Researcher: This site on a bacterial peptidase A2 domain-containing protein mixes arginines and acidic side chains with a few nonpolar ones, spread over strands, loops and a helix. How does an antibody Fv complement both kinds of charge while fitting that uneven surface?

The target sequence is: MGQFRVDLILHPRNGRAARTMEALVDTGAAYTIVPQPVLESLGCEPLRSQRVVLADGRIEEWSVTQMDVECEGRRATTPILMGPATAQALLGATTLEELGLGIDPLNRRLVPVDLHLA

The starting Fv is: VH: EVQLVESGGGLVQPGRSLRLSCTASGFTFSKAWFSWVRQAPGKGLEWVAEIIATKDGSHTEYAESVKGRFTISRDDSKSIVYLQMNSLRTEDTALYYCTRNDAKKRKGSDTYLNVMGVWGKGTTVTVSS VL: DIQMTQSPSSVSASVGDRVTITCRASQSIRDYLNWYQQKPGKAPKLLIYAASNLQSGVPSRFSGSGSGTDFTLTISSLQPEDFASYFCQQSFRNPLTFGGGTKVEME

In silico complex, binder last:
Amino acid sequence: MGQFRVDLILHPRNGRAARTMEALVDTGAAYTIVPQPVLESLGCEPLRSQRVVLADGRIEEWSVTQMDVECEGRRATTPILMGPATAQALLGATTLEELGLGIDPLNRRLVPVDLHLA
Amino acid sequence: EVQLVESGGGLVQPGRSLRLSCTASGFTFSKAWFSWVRQAPGKGLEWVAEIIATKDGSHTEYAESVKGRFTISRDDSKSIVYLQMNSLRTEDTALYYCTRNDAKKRKGSDTYLNVMGVWGKGTTVTVSS
Amino acid sequence: DIQMTQSPSSVSASVGDRVTITCRASQSIRDYLNWYQQKPGKAPKLLIYAASNLQSGVPSRFSGSGSGTDFTLTISSLQPEDFASYFCQQSFRNPLTFGGGTKVEME
């Protein structure tokens, strides 16, 4: 599957200006990941801890916050893993589902998908 | 009265260092975000650096042209923003403005965007042999 | 980085003229576009934010339009105090970047 990046707009709820960052689209990641300093700059607070399994098999505890994000003109509230300061920003599967977006791997872009109720 | 006053500019040789100060008054300094923006003689504007509020972690960002050479910092007890400029080059010659970055609500939306809402008068840095 | 291309670089105009300045982004910035006015020897001041919203105290002869990549600043009837340089600036993504400026000068 070809990797590609998109603009992810982070919308704080506290009247602070939105911040856009480039995120790697990664459906292998359950949650969107953003570096913790970026989230803190937007006034996000940890809401809970999450055990994560790193690529080398180590288990760590990372904080989870939530906020509104926007991608491809669609906006949703989504949980976000608060990664280390050096973390790559990732757009994960949960956020894509909440935005109603899927992947077009041939054209390396996001496309709308329908919600299936039955 | 909202005011930003820059100081510390001057004439320096290439390779030397200089520290600019921006003294703020008339608003709550600890909640404010700041940038430095520069303007070379007869040229346009270039964003140089940004620092967010201390309570939000004092995160900094830099233009690629100055990264590794310049450091933005803040002293909330004195209401001063600093720009430490090391390894100065002739292309750093400019009028340096301090700005307070504000959030403006987009019409018909619950979203905000960044503007440079308050500007100082600037301080001149000349880097010349 | 998002490059902002502004045109024209200068305009000679008379009081009462309609002046149009354009700004193009190298990629979509939605409506995250600001305009600043800079009079000679002065600091810039915010004129328009979010492509089309007038800052408080800005006369209604100024208007902004556009979305995506193409933006326009219009002065419907130029006044003597409007001779200045005008800069667009994107606030979509860091690094924040400015257009090269447009100098509006007396014919």

Modeller: Every structure and binding outcome here is computed, and none of these antibodies has been made or assayed. H: and L: mark the binder's heavy and light chains, and residues without a prefix belong to the target. Numbering is sequential along each chain.

Researcher: What does H:Ala103Leu do in CDR-H3?

Modeller: Predicted affinity falls relative to the start. The alanine's methyl group rests against Arg16 and Ala17 in a target loop, while the leucine variant has no reliable placement. A larger side chain may not fit there.

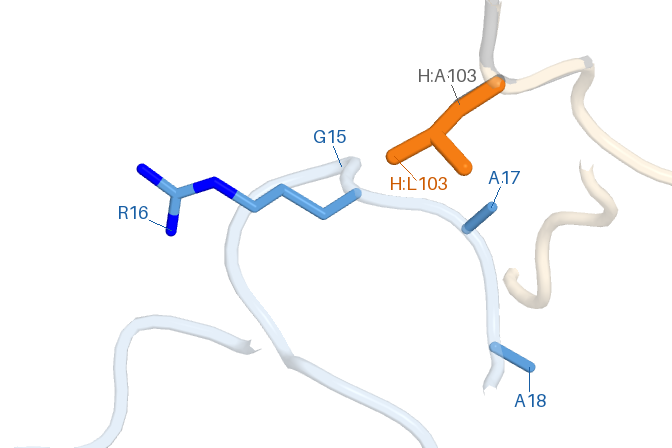
H:Ala103Leu is overlaid on the earlier pose near Arg16 and Ala17, with the old side chain gray, the new one orange and target residues blue. In every panel, a dashed line is a polar contact in that particular model; some don't hold up in repeat predictions, and the text doesn't count them.

Researcher: And L:Phe92Ile, in CDR-L3?

Modeller: Predicted affinity decreases. The phenylalanine lies across the strand residues Asp7, Ile9 and Thr20, and its backbone hydrogen-bonds to Thr20. The variant's binding mode is uncertain, but branched isoleucine probably cannot cover that surface as a flat ring does.

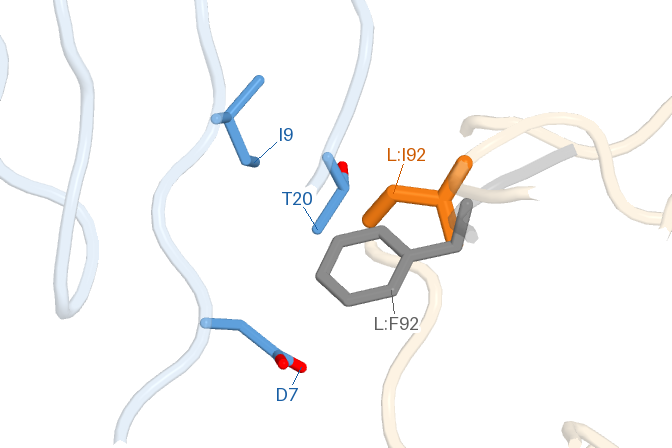
L:Phe92Ile is shown with Asp7, Ile9 and Thr20.

Researcher: How does H:Ala103His fare?

Modeller: Here too, predicted affinity falls. No dependable pose shows whether histidine keeps the alanine's contacts with Arg16 and Ala17. Since leucine and histidine differ in polarity, their shared bulk is the likelier problem.

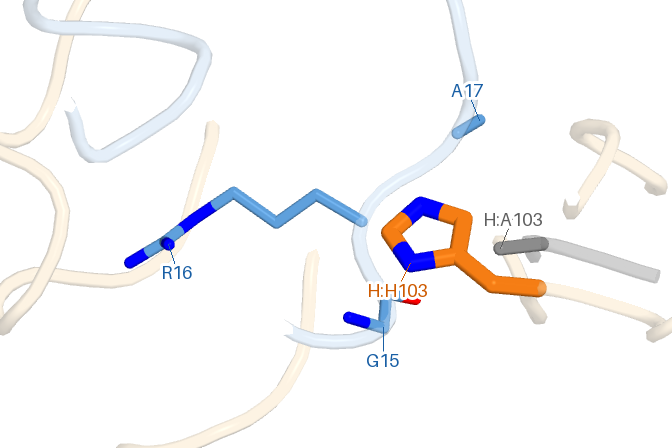
H:Ala103His appears beside Gly15, Arg16 and Ala17.

Researcher: What about H:Thr111Met, further along CDR-H3?

Modeller: It brings a decrease in predicted affinity. The threonine sits against His11, and the methionine variant cannot be positioned with confidence. A long, flexible side chain may suit that spot less than a short, polar one.

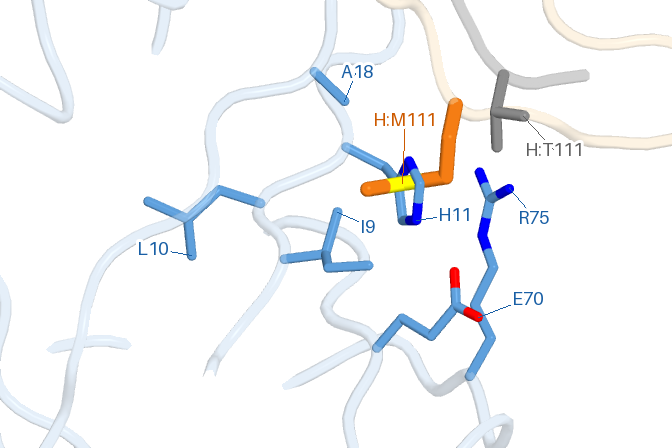
H:Thr111Met is superimposed on the earlier pose near Ile9, His11, Glu70 and Arg75.

Researcher: What happens with its neighbour, H:Tyr112Glu?

Modeller: Predicted affinity falls. The tyrosine leans on Gly15 and shares a backbone-to-backbone hydrogen bond with Ala18. The new contacts are unresolved, though stripping water from a carboxylate to press it against glycine would probably be costly.

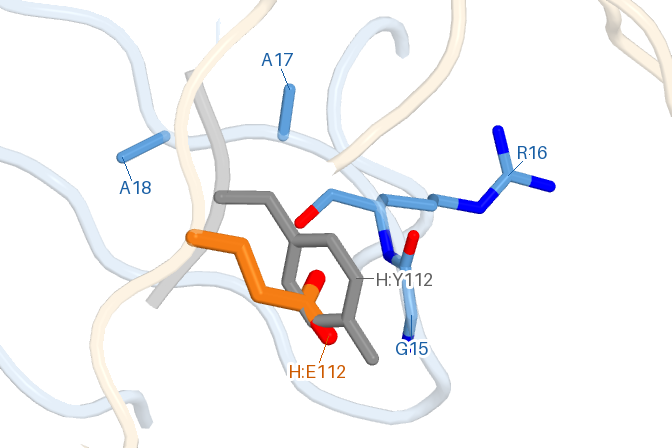
H:Tyr112Glu is shown by the loop from Gly15 to Ala18.

Researcher: And H:Asn114Ile, in the same CDR?

Modeller: Predicted affinity decreases. The asparagine only grazes Ala17, and the variant has no trustworthy pose, so the contacts do not explain the loss.

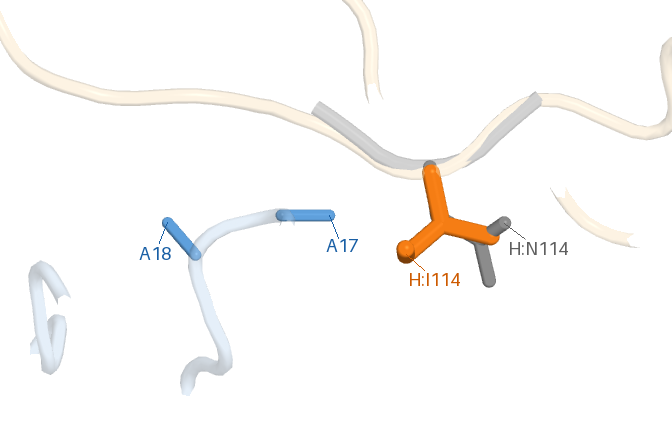
H:Asn114Ile is placed on the earlier pose beside Ala17 and Ala18.

Researcher: What comes of L:Phe92Thr?

Modeller: Predicted affinity falls, leaving the start as the running best. The ring covering Asp7, Ile9 and Thr20 is gone, and how this variant docks is unclear. Threonine presumably offers too little surface to replace it.

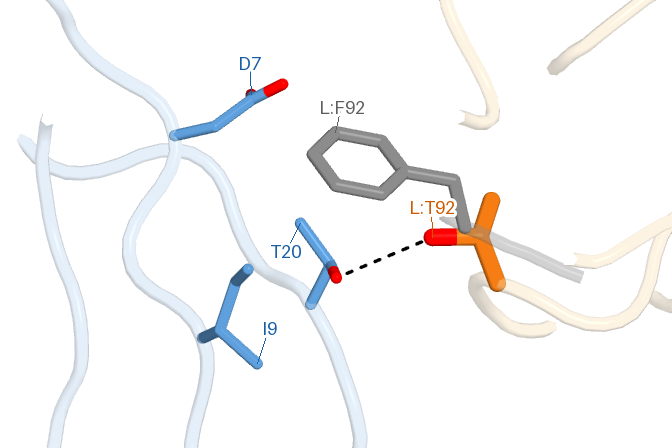
L:Phe92Thr appears with Asp7, Ile9 and Thr20.

Researcher: How about H:Tyr112Leu?

Modeller: Predicted affinity rises, and this becomes the running best. Leucine keeps the Gly15 contact and the backbone bond to Ala18, and also nestles against Arg16. That added packing may help in this setting, since arginine has a nonpolar stem beneath its charged tip.

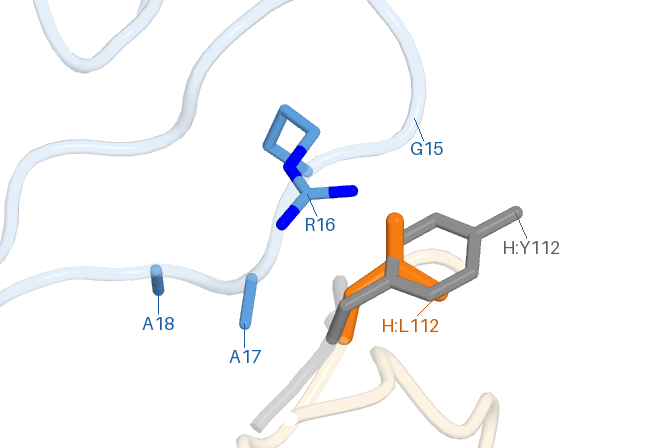
H:Tyr112Leu is shown with Gly15, Arg16, Ala17 and Ala18.

Researcher: With that leucine carried forward, what does H:Asp56Lys do in CDR-H2?

Modeller: Predicted affinity increases, so the lysine joins the running best. The aspartate pairs with Arg16 in the starting design, but in the leucine variant it merely brushes Asn14 and Gly43. Lysine instead forms a salt bridge with Glu40 on the helix. Nearby, H:Lys55 gains packing and a salt bridge with Glu45, and the H:Ala53 backbone gains a hydrogen bond to Arg16. Positive charge appears to settle this CDR against the target's acidic patch.

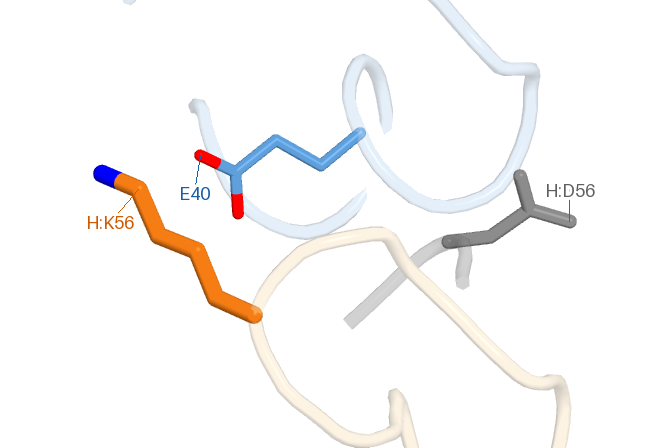
H:Asp56Lys is shown near Glu40, with the earlier binder overlaid on the new pose.

Researcher: And H:Glu50Arg, also in CDR-H2?

Modeller: Predicted affinity falls sharply. In the running best, the glutamate makes a salt bridge with Arg19. The variant lacks a convincing pose, but replacing that attraction with two facing positive charges is a likely cause. Which charge helps seems to depend on the immediate partner.

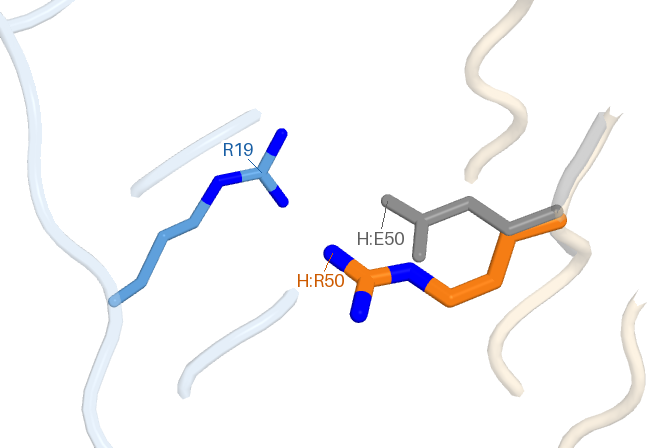
H:Glu50Arg is superimposed on the earlier pose beside Arg19.

Researcher: What does the reversion H:Leu112Tyr give?

Modeller: Predicted affinity is about unchanged, and the running best keeps leucine. Tyrosine holds on to Gly15 and the Ala18 backbone bond, while touching Ala17 in place of Arg16. Elsewhere, H:Ala53 loses its bond to Arg16, H:His59 its contact with Ser41, and H:Thr111 its contact with His11, at no evident net cost. Leucine's earlier advantage thus seems to depend on the surrounding sequence.

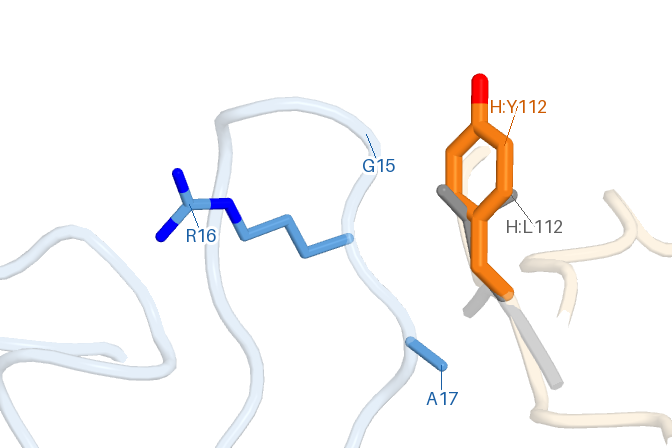
H:Leu112Tyr appears beside Gly15, Arg16 and Ala17.

Researcher: What about H:Ala53Thr, in CDR-H2?

Modeller: There is a large decrease in predicted affinity. The alanine bonds to Arg16 through its backbone, and the variant's placement is too uncertain to read. Threonine branches close to the main chain, which might distort the loop that presents that bond.

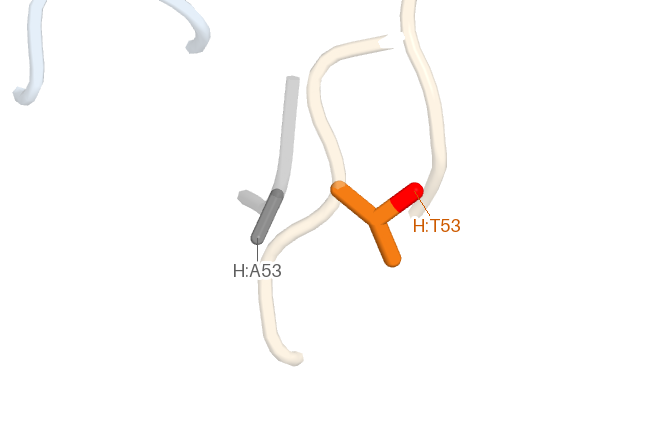
H:Ala53Thr is laid over the earlier pose, with no target residue near enough to draw.

Researcher: How does L:Phe92Thr behave in the present running best?

Modeller: Predicted affinity falls steeply. Threonine hydrogen-bonds to Thr20 through both backbone and side chain, but the ring's packing on Asp7, Ile9 and Thr20 disappears, as does the H:Ile52 contact with Ser41. Added hydrogen bonds, which must compete with water, apparently cannot repay the lost packing.

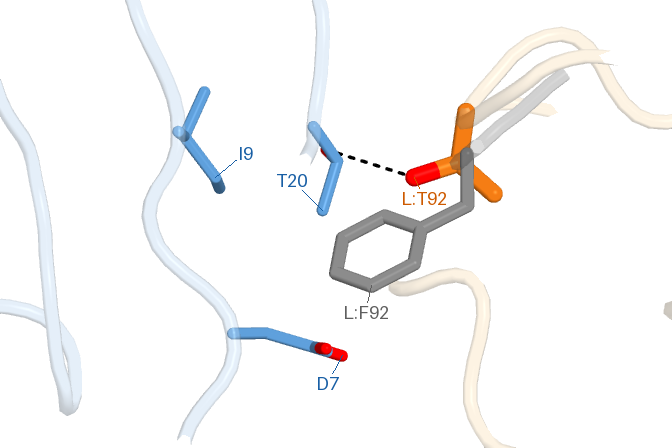
L:Phe92Thr is drawn alongside Asp7, Ile9 and Thr20.

Researcher: And the trial combining H:Glu50Asp + H:Leu112Asp + L:Phe92Leu?

Modeller: Predicted affinity decreases. The shorter H:Asp50 loses the salt bridge to Arg19 and finds no stable partner. H:Asp112 keeps the Ala18 backbone bond but gives up packing against Gly15 and Arg16. L:Leu92 retains its backbone bond and packing with Thr20, while losing Asp7 and Ile9. Any of these could contribute, and the trial cannot separate them.

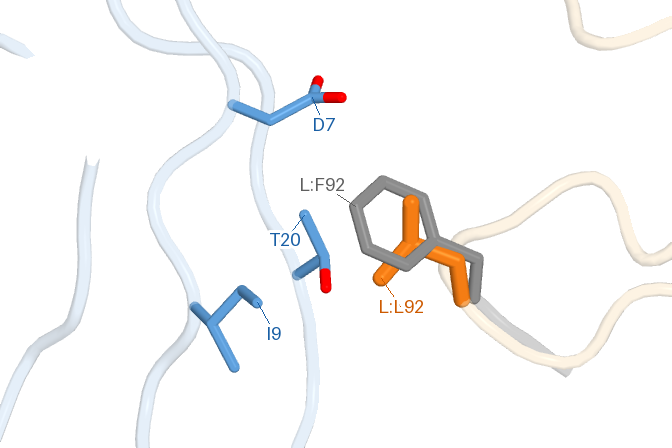
The L:Phe92Leu mutation is shown with Asp7, Ile9 and Thr20.

Researcher: What is the effect of H:Ala103Asp?

Modeller: Predicted affinity falls. Aspartate keeps the Ala17 contact but loses the one with Arg16, forming no salt bridge despite their opposite charges. H:Leu112 picks up Ala17, yet the H:Ala53 bond to Arg16 goes, along with the packing of H:Lys55 on Glu45 and H:Thr111 on His11. Together with leucine and histidine, this suggests room for little more than a methyl group.

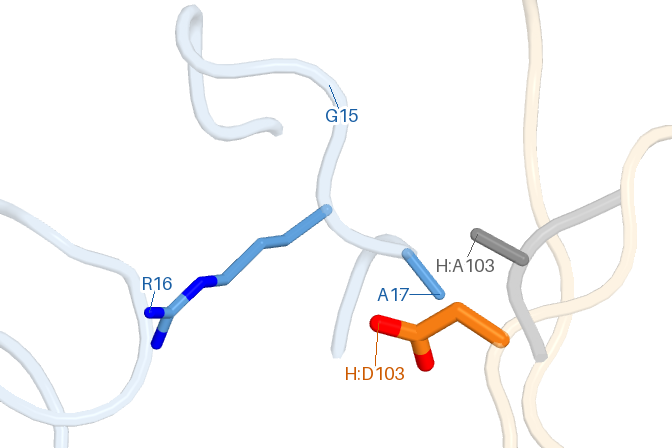
H:Ala103Asp appears near Gly15, Arg16 and Ala17.

Researcher: How about H:Asn114Val?

Modeller: Predicted affinity decreases greatly. Both residues only skim Ala17, so the contacts offer no explanation. Since isoleucine also fares worse, asparagine may support a CDR-H3 shape that branched, nonpolar residues disturb.

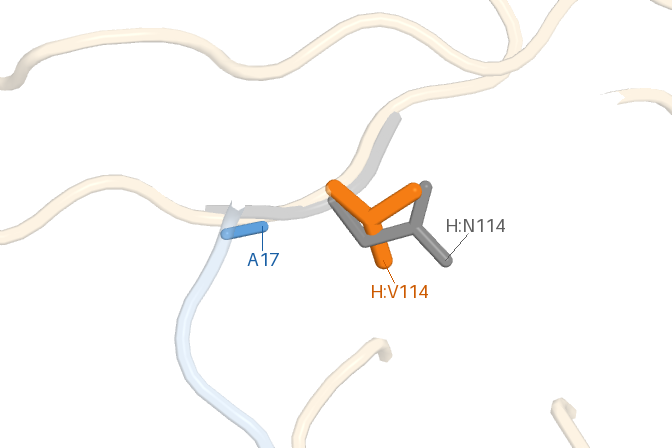
H:Asn114Val is shown next to Ala17.

Researcher: And H:Ala53Ser + H:Leu112Tyr + H:Leu113Phe?

Modeller: Predicted affinity rises substantially, making this the running best. H:Ser53 keeps the backbone bond to Arg16. H:Tyr112 keeps Gly15 and the Ala18 bond but loses the Arg16 packing, and H:Phe113 in CDR-H3, like the leucine before it, scarcely meets Ala17. These contacts do not account for the gain. The tyrosine alone is roughly neutral, which points toward the other mutations or the combination, without singling out one.

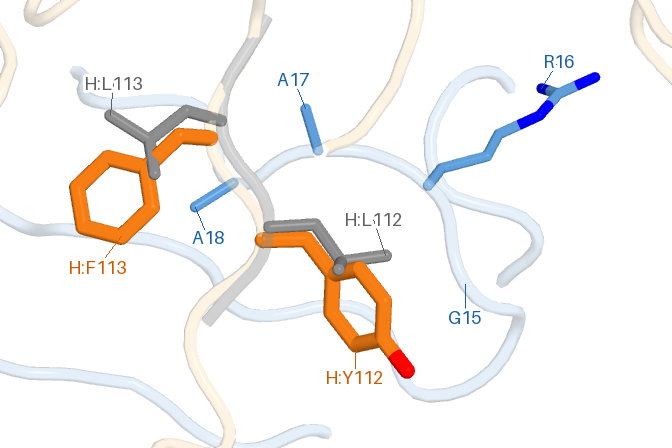
H:Leu112Tyr + H:Leu113Phe are shown by the loop from Gly15 to Ala18.

Researcher: Which design is best overall?

Modeller: That one, which differs from the start by H:Ala53Ser + H:Asp56Lys + H:Leu113Phe. Its predicted affinity is far higher than the start's, and its interface is modelled with confidence.

Its sequence is: VH: EVQLVESGGGLVQPGRSLRLSCTASGFTFSKAWFSWVRQAPGKGLEWVAEIISTKKGSHTEYAESVKGRFTISRDDSKSIVYLQMNSLRTEDTALYYCTRNDAKKRKGSDTYFNVMGVWGKGTTVTVSS VL: DIQMTQSPSSVSASVGDRVTITCRASQSIRDYLNWYQQKPGKAPKLLIYAASNLQSGVPSRFSGSGSGTDFTLTISSLQPEDFASYFCQQSFRNPLTFGGGTKVEME

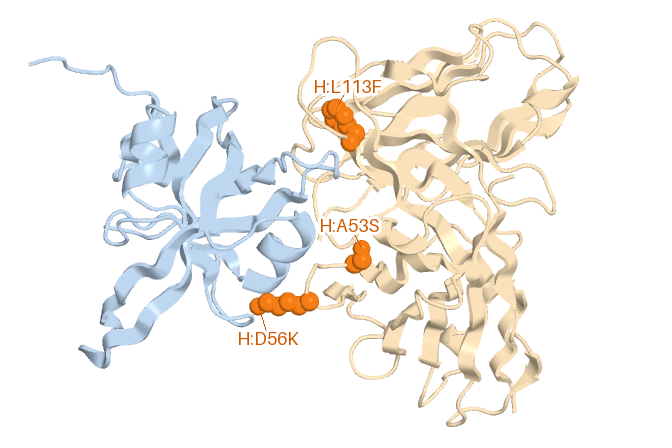
The whole complex shows the target in pale blue and the binder in pale orange, with side chains that differ from the start as orange spheres.

Researcher: So what does this target want from a binder?

Modeller: The predictions favor locally matched charges: H:Lys55 and H:Lys56 facing Glu45 and Glu40, H:Glu50 and the framework's H:Glu61 facing Arg19, and L:Arg93 facing Asp7. Of these, only H:50 and H:56 are varied in the trials.

For packing, they favor an aromatic ring at L:92 over Asp7, Ile9 and Thr20, a small alanine at H:103, and threonine at H:111. Tyrosine or leucine suits H:112, covering Gly15 while the backbone bonds to Ala18. H:Ile52, H:Thr54 and H:His59 line the helix in the best model. Keeping H:Asn114 is favored too, as is H:Ser53 together with H:Tyr112 and H:Phe113.

They argue against arginine at H:50, threonine at H:53, extra bulk at H:103, methionine at H:111, an acid at H:112, branched nonpolar residues at H:114, and giving up the L:92 ring, even for added hydrogen bonds.